# Design review: a minibinder for a Ktedonobacterales carrier domain-containing protein

The target was a carrier domain-containing protein from Ktedonobacterales.

Target sequence, possibly a single domain of the protein: MLHRDEIIKRLQIYVEQQVLDGRSHGVDEDTPLLEWGIINSMEMVRLLAFLREQFQVDIPPDKMVAAHFANLASIADLVLKTASEQRV

Starting binder sequence: SASIIYRLIRILSNEEGVEELKKEFKNATDEELTDFELLLVWFYDDLDDAVEYGIVDEEEAKELKRRILELKDEIDRILEERRRKRRKKKKKKK

Computed backbone of the complex, before any changes:
């Protein structure tokens, strides 16, 4: 089982490499991904696939809300919560 | 869950549903638009399963995906414009 810090680290690498294509540095766990437009809707589709592949979580529709995807910290918390609910 | 996917299929099955949603976007808050966009992202991803389980056929799914992308693009455009307006107001404040 991955710890929260490791999930954030993998998400950070993903965002910097796959979304920003190495053009920007300094994305941290509190960077407002949605508010600043860093992740658009198509990038969100790819992010969901990444979460399934890396963390084995399928985010349910009732958790598809802005607060859960606002930054890397909130996405990591969403991954942990969803994983605990799906392992039961 | 299942009721959400059937509701979205019904609304997005024709151009009138898409156009009615676009009219509502102008009056929605950033949070409301973002929440709906996230639901559209989920629906886009879930349509492959809907085809597999026979809820829609491949041609219906293709058209639904196209309409989802149209709505997502409209929301992205509105949110970007609202971000630009906030930046202009911030620069004028002195």

All structures and binding outcomes described here were computed, and none was measured.

## Step 1: I4K + D35R

In the starting design, which served as the first baseline, binder I4 in helix 1 rested against target P61. Binder D35 in helix 3 touched target V65 and hydrogen-bonded to the backbone of target A66. Swapped into the baseline, I4K + D35R impaired predicted binding and was dropped.

No reliable bound structure emerged. Arginine may be too long to reproduce the backbone bond, but its effect could not be separated from that of the lysine.

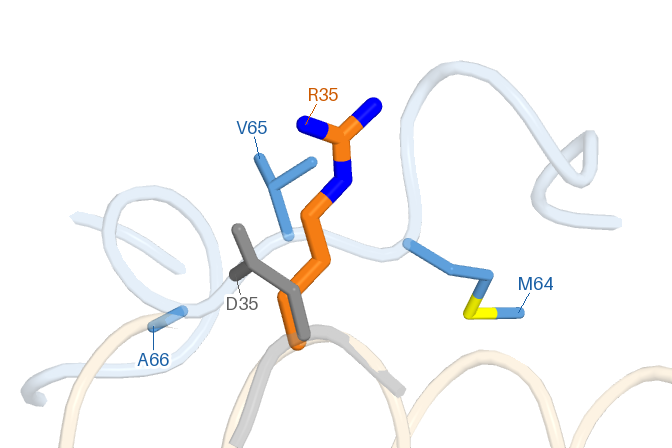
D35R overlaid on the baseline pose near target M64, V65 and A66, with the old side chain gray, the new one orange and target residues blue. In every panel, a dashed line is a polar contact in that particular model; some don't hold up in repeat predictions, and the text doesn't count them.

## Step 2: D35I

This change replaced the same aspartate, beside target V65 and A66, with a branched hydrophobic residue. Relative to the baseline, D35I was predicted to disfavor complex formation, and D35 stayed.

The binder's placement was uncertain. An isoleucine side chain cannot hydrogen-bond, so losing the link to the target backbone was a plausible cause.

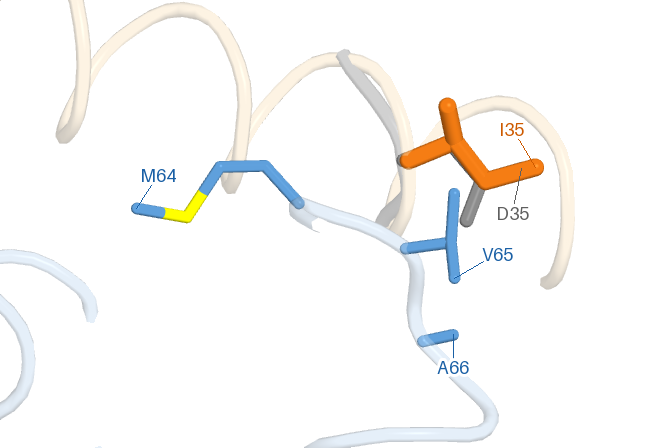
D35I overlaid on the baseline pose, with target M64, V65 and A66.

## Step 3: I4S + L69R

Binder I4 lay against target P61, while binder L69 in helix 4 only grazed target M42. The prediction placed I4S + L69R below the baseline, and neither change was kept.

There was no dependable pose to inspect. Both changes put polar groups in place of hydrophobic ones, which could have disturbed either the interface edge or the binder's own packing.

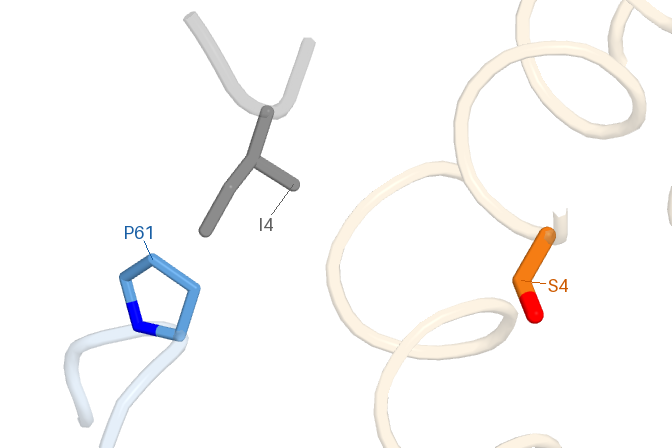
I4S superimposed on the baseline pose beside target P61.

## Step 4: L38F

Binder L38 in helix 3 sat among target M44, M64, V65 and F69. Introducing L38F weakened predicted binding, so leucine remained.

The variant could not be placed with confidence. Because phenylalanine is also hydrophobic, the likely problem was shape: a larger, rigid ring may not fit this pocket.

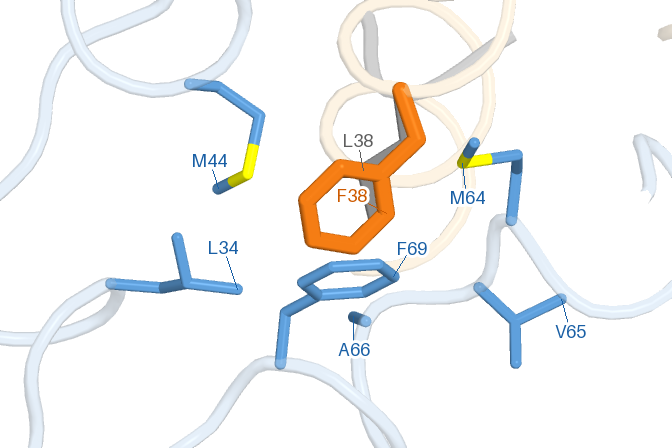
L38F overlaid on the baseline pose among target M44, M64, V65 and F69.

## Step 5: R83Q

Binder R83 in helix 4 hydrogen-bonded to the backbone of target L34 and leaned on target W36. In the model, R83Q seemed to disfavor complex formation relative to the baseline, and it was set aside.

Its contacts were unresolved. Glutamine is shorter and lacks arginine's flat, charged tip, so it may have been unable to engage both the backbone and the tryptophan ring.

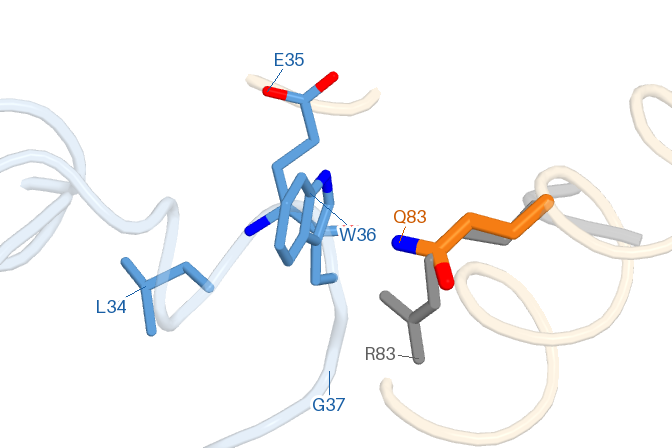
R83Q superimposed on the baseline pose, with target L34, E35, W36 and G37.

## Step 6: S1A + L39S + D45N

The binder's N-terminal S1 brushed target P61. In helix 3, binder L39 lightly touched target P61 and M64, and binder D45 formed a salt bridge with target R52. The three changes together were predicted to be about level with the baseline and were not adopted.

Binder A1 settled against target P61, while S39 kept only a glancing contact with target M64. Binder N45 touched target V45 and L48 and hydrogen-bonded to the V45 backbone. Binder R83 gained a bond to the backbone of target E35. Gains and losses may have cancelled.

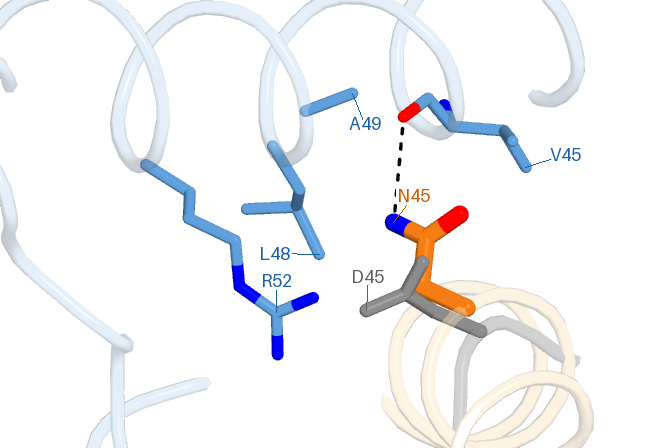
D45N with target V45, L48, A49 and R52.

## Step 7: T34I

Binder T34, early in helix 3, touched target A66. Swapped into the baseline, T34I left predicted binding essentially unaltered, and threonine was retained.

The pose was uncertain, so this was only tentative evidence that the position could do without a hydroxyl group.

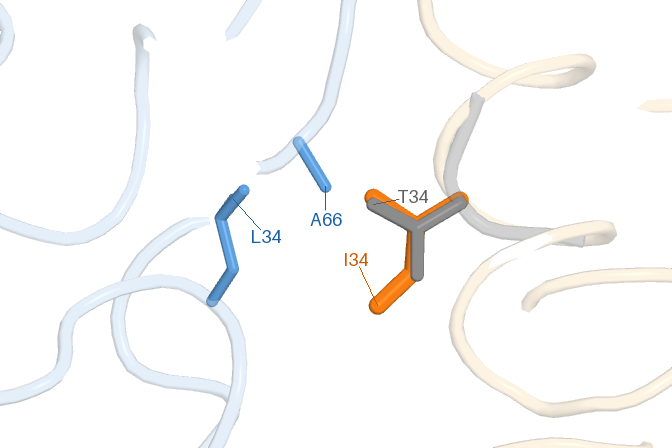
T34I beside target L34 and A66.

## Step 8: D45N

Here binder D45, the salt-bridge partner of target R52, was changed alone. Relative to the baseline, D45N was predicted to favor complex formation strongly, and the variant became the new baseline.

Binder N45 hydrogen-bonded to the backbone of target V45, and binder D49 took over the salt bridge with R52. Binder R83 again reached the backbone of target E35. Unlike a charged aspartate, asparagine can donate a hydrogen bond to a backbone carbonyl, so the design probably gained an anchor while keeping a charge pair. In hindsight, S1A, L39S or both had apparently masked this benefit in step 6.

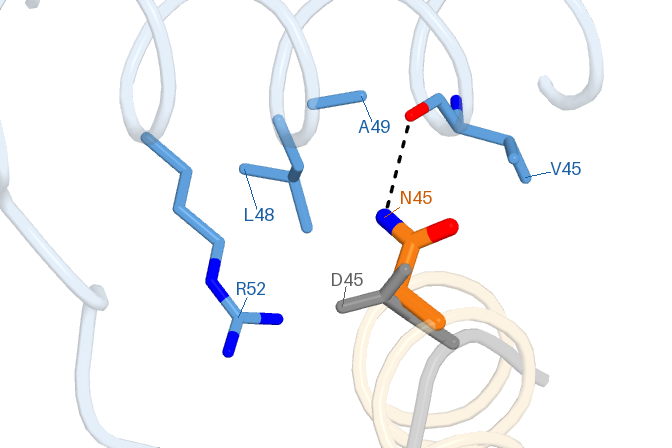
D45N as a single change, near target V45, L48, A49 and R52.

## Step 9: T34V + D35I

Binder T34 touched target A66, and binder D35 lay on target V65 while bonding to the A66 backbone. The prediction placed T34V + D35I far below the baseline, and the pair was discarded.

The binder shifted. Its V34 now met target N40 and S41, and I35 lay against target L34, V65, A66 and F69 without the backbone bond. Binder L38 traded target V65 for V45 and L48, and binder V41 lost target S41 and M44. Together with step 2, this suggested that a polar residue at 35 helps hold helix 3 in register, a role that added hydrophobic contact did not fill.

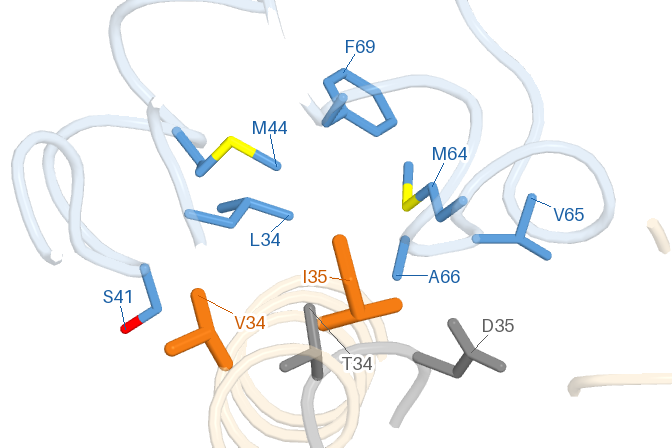
T34V + D35I, with target residues including L34, S41, V65, A66 and F69.

## Step 10: L40I

Binder L40 in helix 3 had no persistent contact with the target. Introducing L40I sharply impaired predicted binding, and leucine stayed.

No trustworthy pose resulted, and interface contacts did not explain the loss. Isoleucine branches close to the backbone and may have disturbed the helix or its packing within the binder.

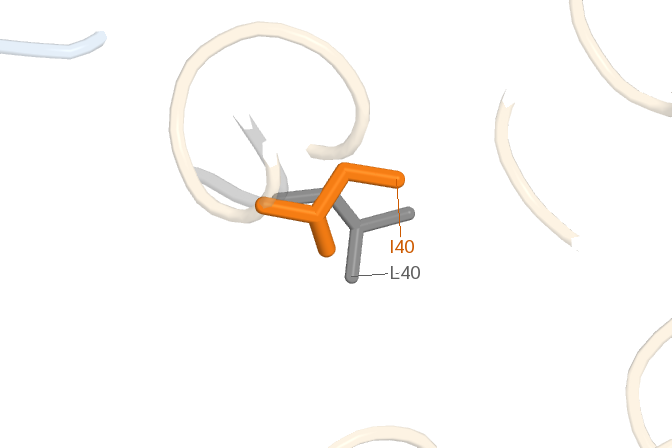
L40I overlaid on the baseline pose, with no target residue near enough to draw.

## Step 11: D35N + V41A + W42Y

Binder D35 engaged target V65 and A66, and binder V41 touched target S41, M44, V45 and L48. Binder W42 covered target P61 and M64 and, in this baseline, bonded to the backbone of target I59. The combination was predicted to favor complex formation and became the baseline.

Binder N35 preserved the aspartate's contacts, A41 kept target M44 and V45, and Y42 kept target P61 and M64 without the I59 bond. Binder E37 exchanged its earlier contacts with target S41 for a bond to that residue's backbone and also met target M44. Binder T34 reached target L34, while I4 left target P61. Smaller side chains may have let helix 3 seat more comfortably, though no single change could be credited.

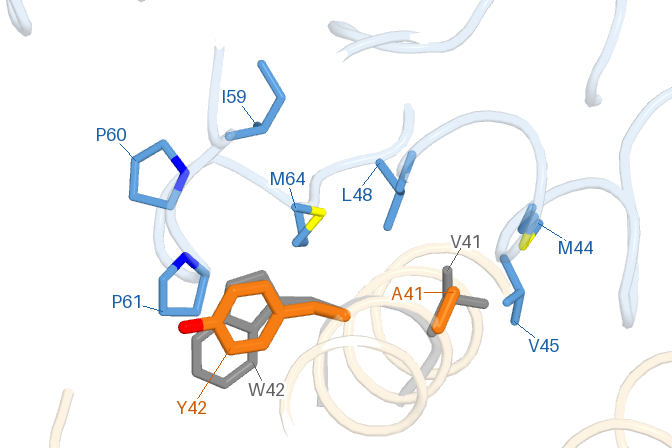
V41A + W42Y, with target residues including M44, V45, L48, I59, P61 and M64.

## Step 12: N35W + A41M + K72Q

Binder N35 held the bond to target A66, and binder A41 faced target M44 and V45. Binder K72 in helix 4 touched target S41 and bonded to its backbone. The computed result put these changes far below the baseline, and none was kept.

The bound arrangement was unclear. Tryptophan and methionine may have crowded sites that had accommodated short side chains, and the contribution of K72Q was unknown.

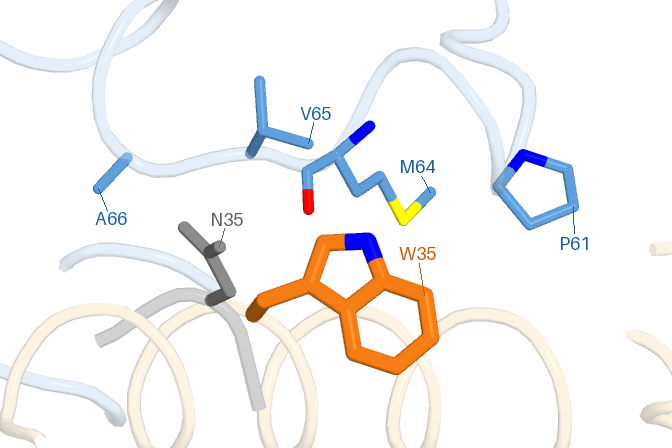
N35W near target P61, M64, V65 and A66.

## Step 13: L38V + Y44N + D76Q

Binder L38 occupied the hydrophobic pocket, and binder Y44 lay on target M42 and V45. Binder D76 in helix 4 touched target N40 and S41, bonding to the serine's backbone and side chain. Swapped into the baseline, these changes greatly weakened predicted binding and were rejected.

No convincing pose was found. Valine might underfill the pocket, asparagine would cover less surface than tyrosine, and glutamine might overshoot the serine. Any of these could have contributed.

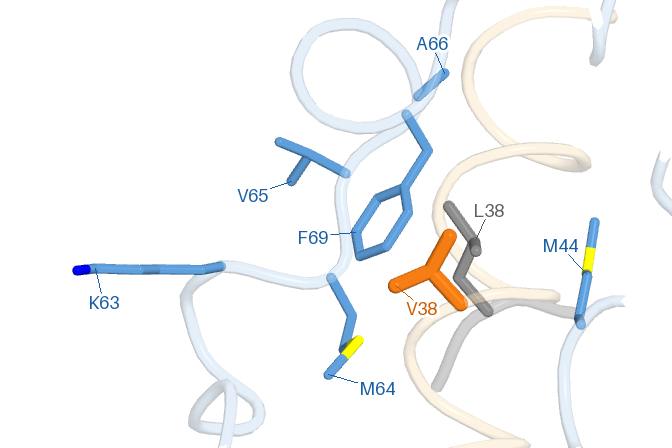
L38V superimposed on the baseline pose among target M44, M64, V65 and F69.

## Step 14: I5R + N35D + L38Q

Binder I5 in helix 1 skimmed target P61, binder N35 engaged target V65 and A66, and binder L38 contacted target M44, M64, V65 and F69. Relative to the baseline, the set was predicted to disfavor complex formation strongly, and it was dropped.

New contacts could not be assigned reliably. Aspartate at 35 had made the same contacts as asparagine earlier, so a polar glutamine in the hydrophobic pocket was the leading suspect, although it was not tested alone.

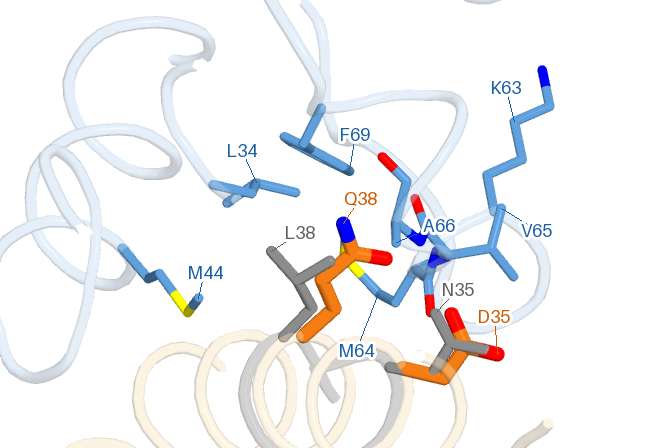
N35D + L38Q overlaid on the baseline pose near target M44, M64, V65, A66 and F69.

## Step 15: T34M + K72G

Binder T34 touched target L34 and A66, while binder K72 lay against target S41 and bonded to its backbone. The prediction placed T34M + K72G above the baseline, and both changes were carried forward.

Binder M34 kept the same partners, and G72 made only faint contact with S41. Binder E37 regained packing against that serine, while binder Y44 and L69 lost target M42. Methionine may have fitted the hydrophobic patch better, or removing the lysine may have made room around S41. The step did not distinguish these explanations.

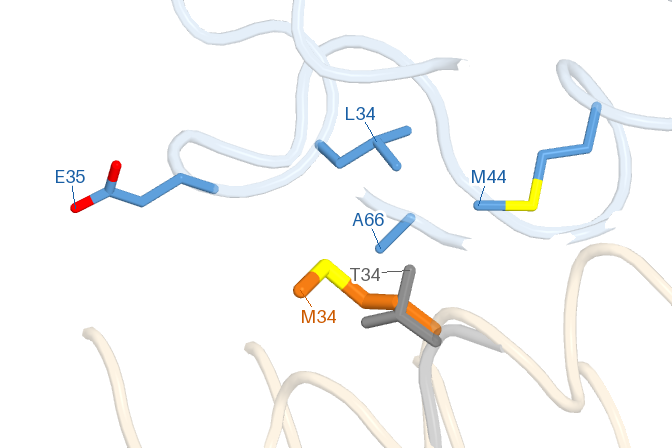
T34M with target L34, E35, M44 and A66.

## Step 16: T29I + F36L + K91P

Binder T29 in a loop, F36 in helix 3 and K91 near the end of helix 4 all lacked lasting target contacts. Introducing the three changes did not appreciably alter predicted binding, and the baseline stood.

The new residues did not engage the target either, which probably explained the neutral result.

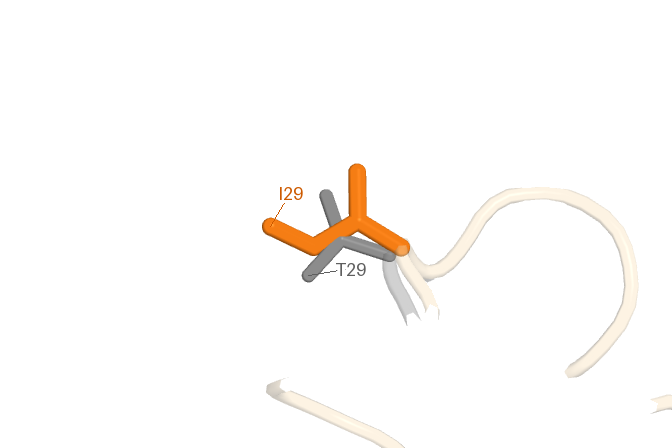
T29I, with no target residue within drawing range.

## Final design: T34M + D35N + V41A + W42Y + D45N + K72G

The best design came from step 15 and combined the changes of steps 8, 11 and 15. It was predicted to bind far better than the starting design, with a confidently modelled interface.

Final sequence: SASIIYRLIRILSNEEGVEELKKEFKNATDEELMNFELLLAYFYNDLDDAVEYGIVDEEEAKELKRRILELGDEIDRILEERRRKRRKKKKKKK

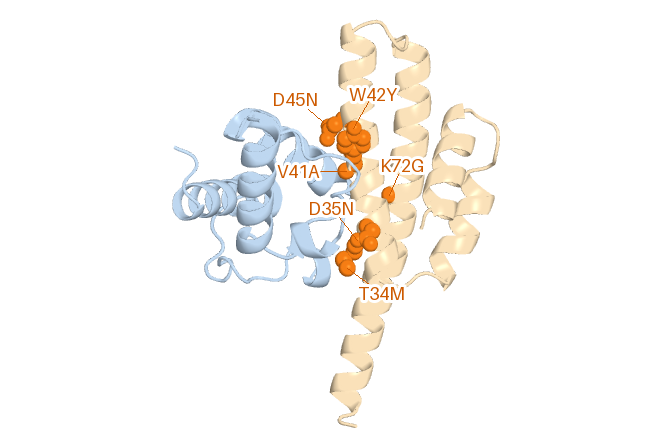
The final complex, with the target pale blue, the binder pale orange and side chains that differ from the start as orange spheres.

## What the predictions favored

Binder helix 3 carried most of the interface. The predictions favored leucine at 38, among target M44, M64, V65 and F69, and a short hydrogen-bonding residue at 35, asparagine or aspartate, for the backbone of target A66. Asparagine at 45 gave the clearest single gain, bonding to the backbone of target V45 while binder D49 paired with target R52.

Other binder residues were favored only in combination: methionine at 34 against target L34 and A66, alanine at 41 against target M44 and V45, tyrosine at 42 over target P61 and M64, and glycine at 72. Polar anchors completed the interface, with binder E37 and D76 holding target S41, and binder R83 reaching target L34, E35 and W36.

The predictions argued against hydrophobic or bulky residues at binder position 35, against aromatic, smaller or polar replacements for L38, and against shortening R83, although several of these were tested only alongside other changes. They also favored keeping binder L40, where even a conservative change with no steady target contact was costly.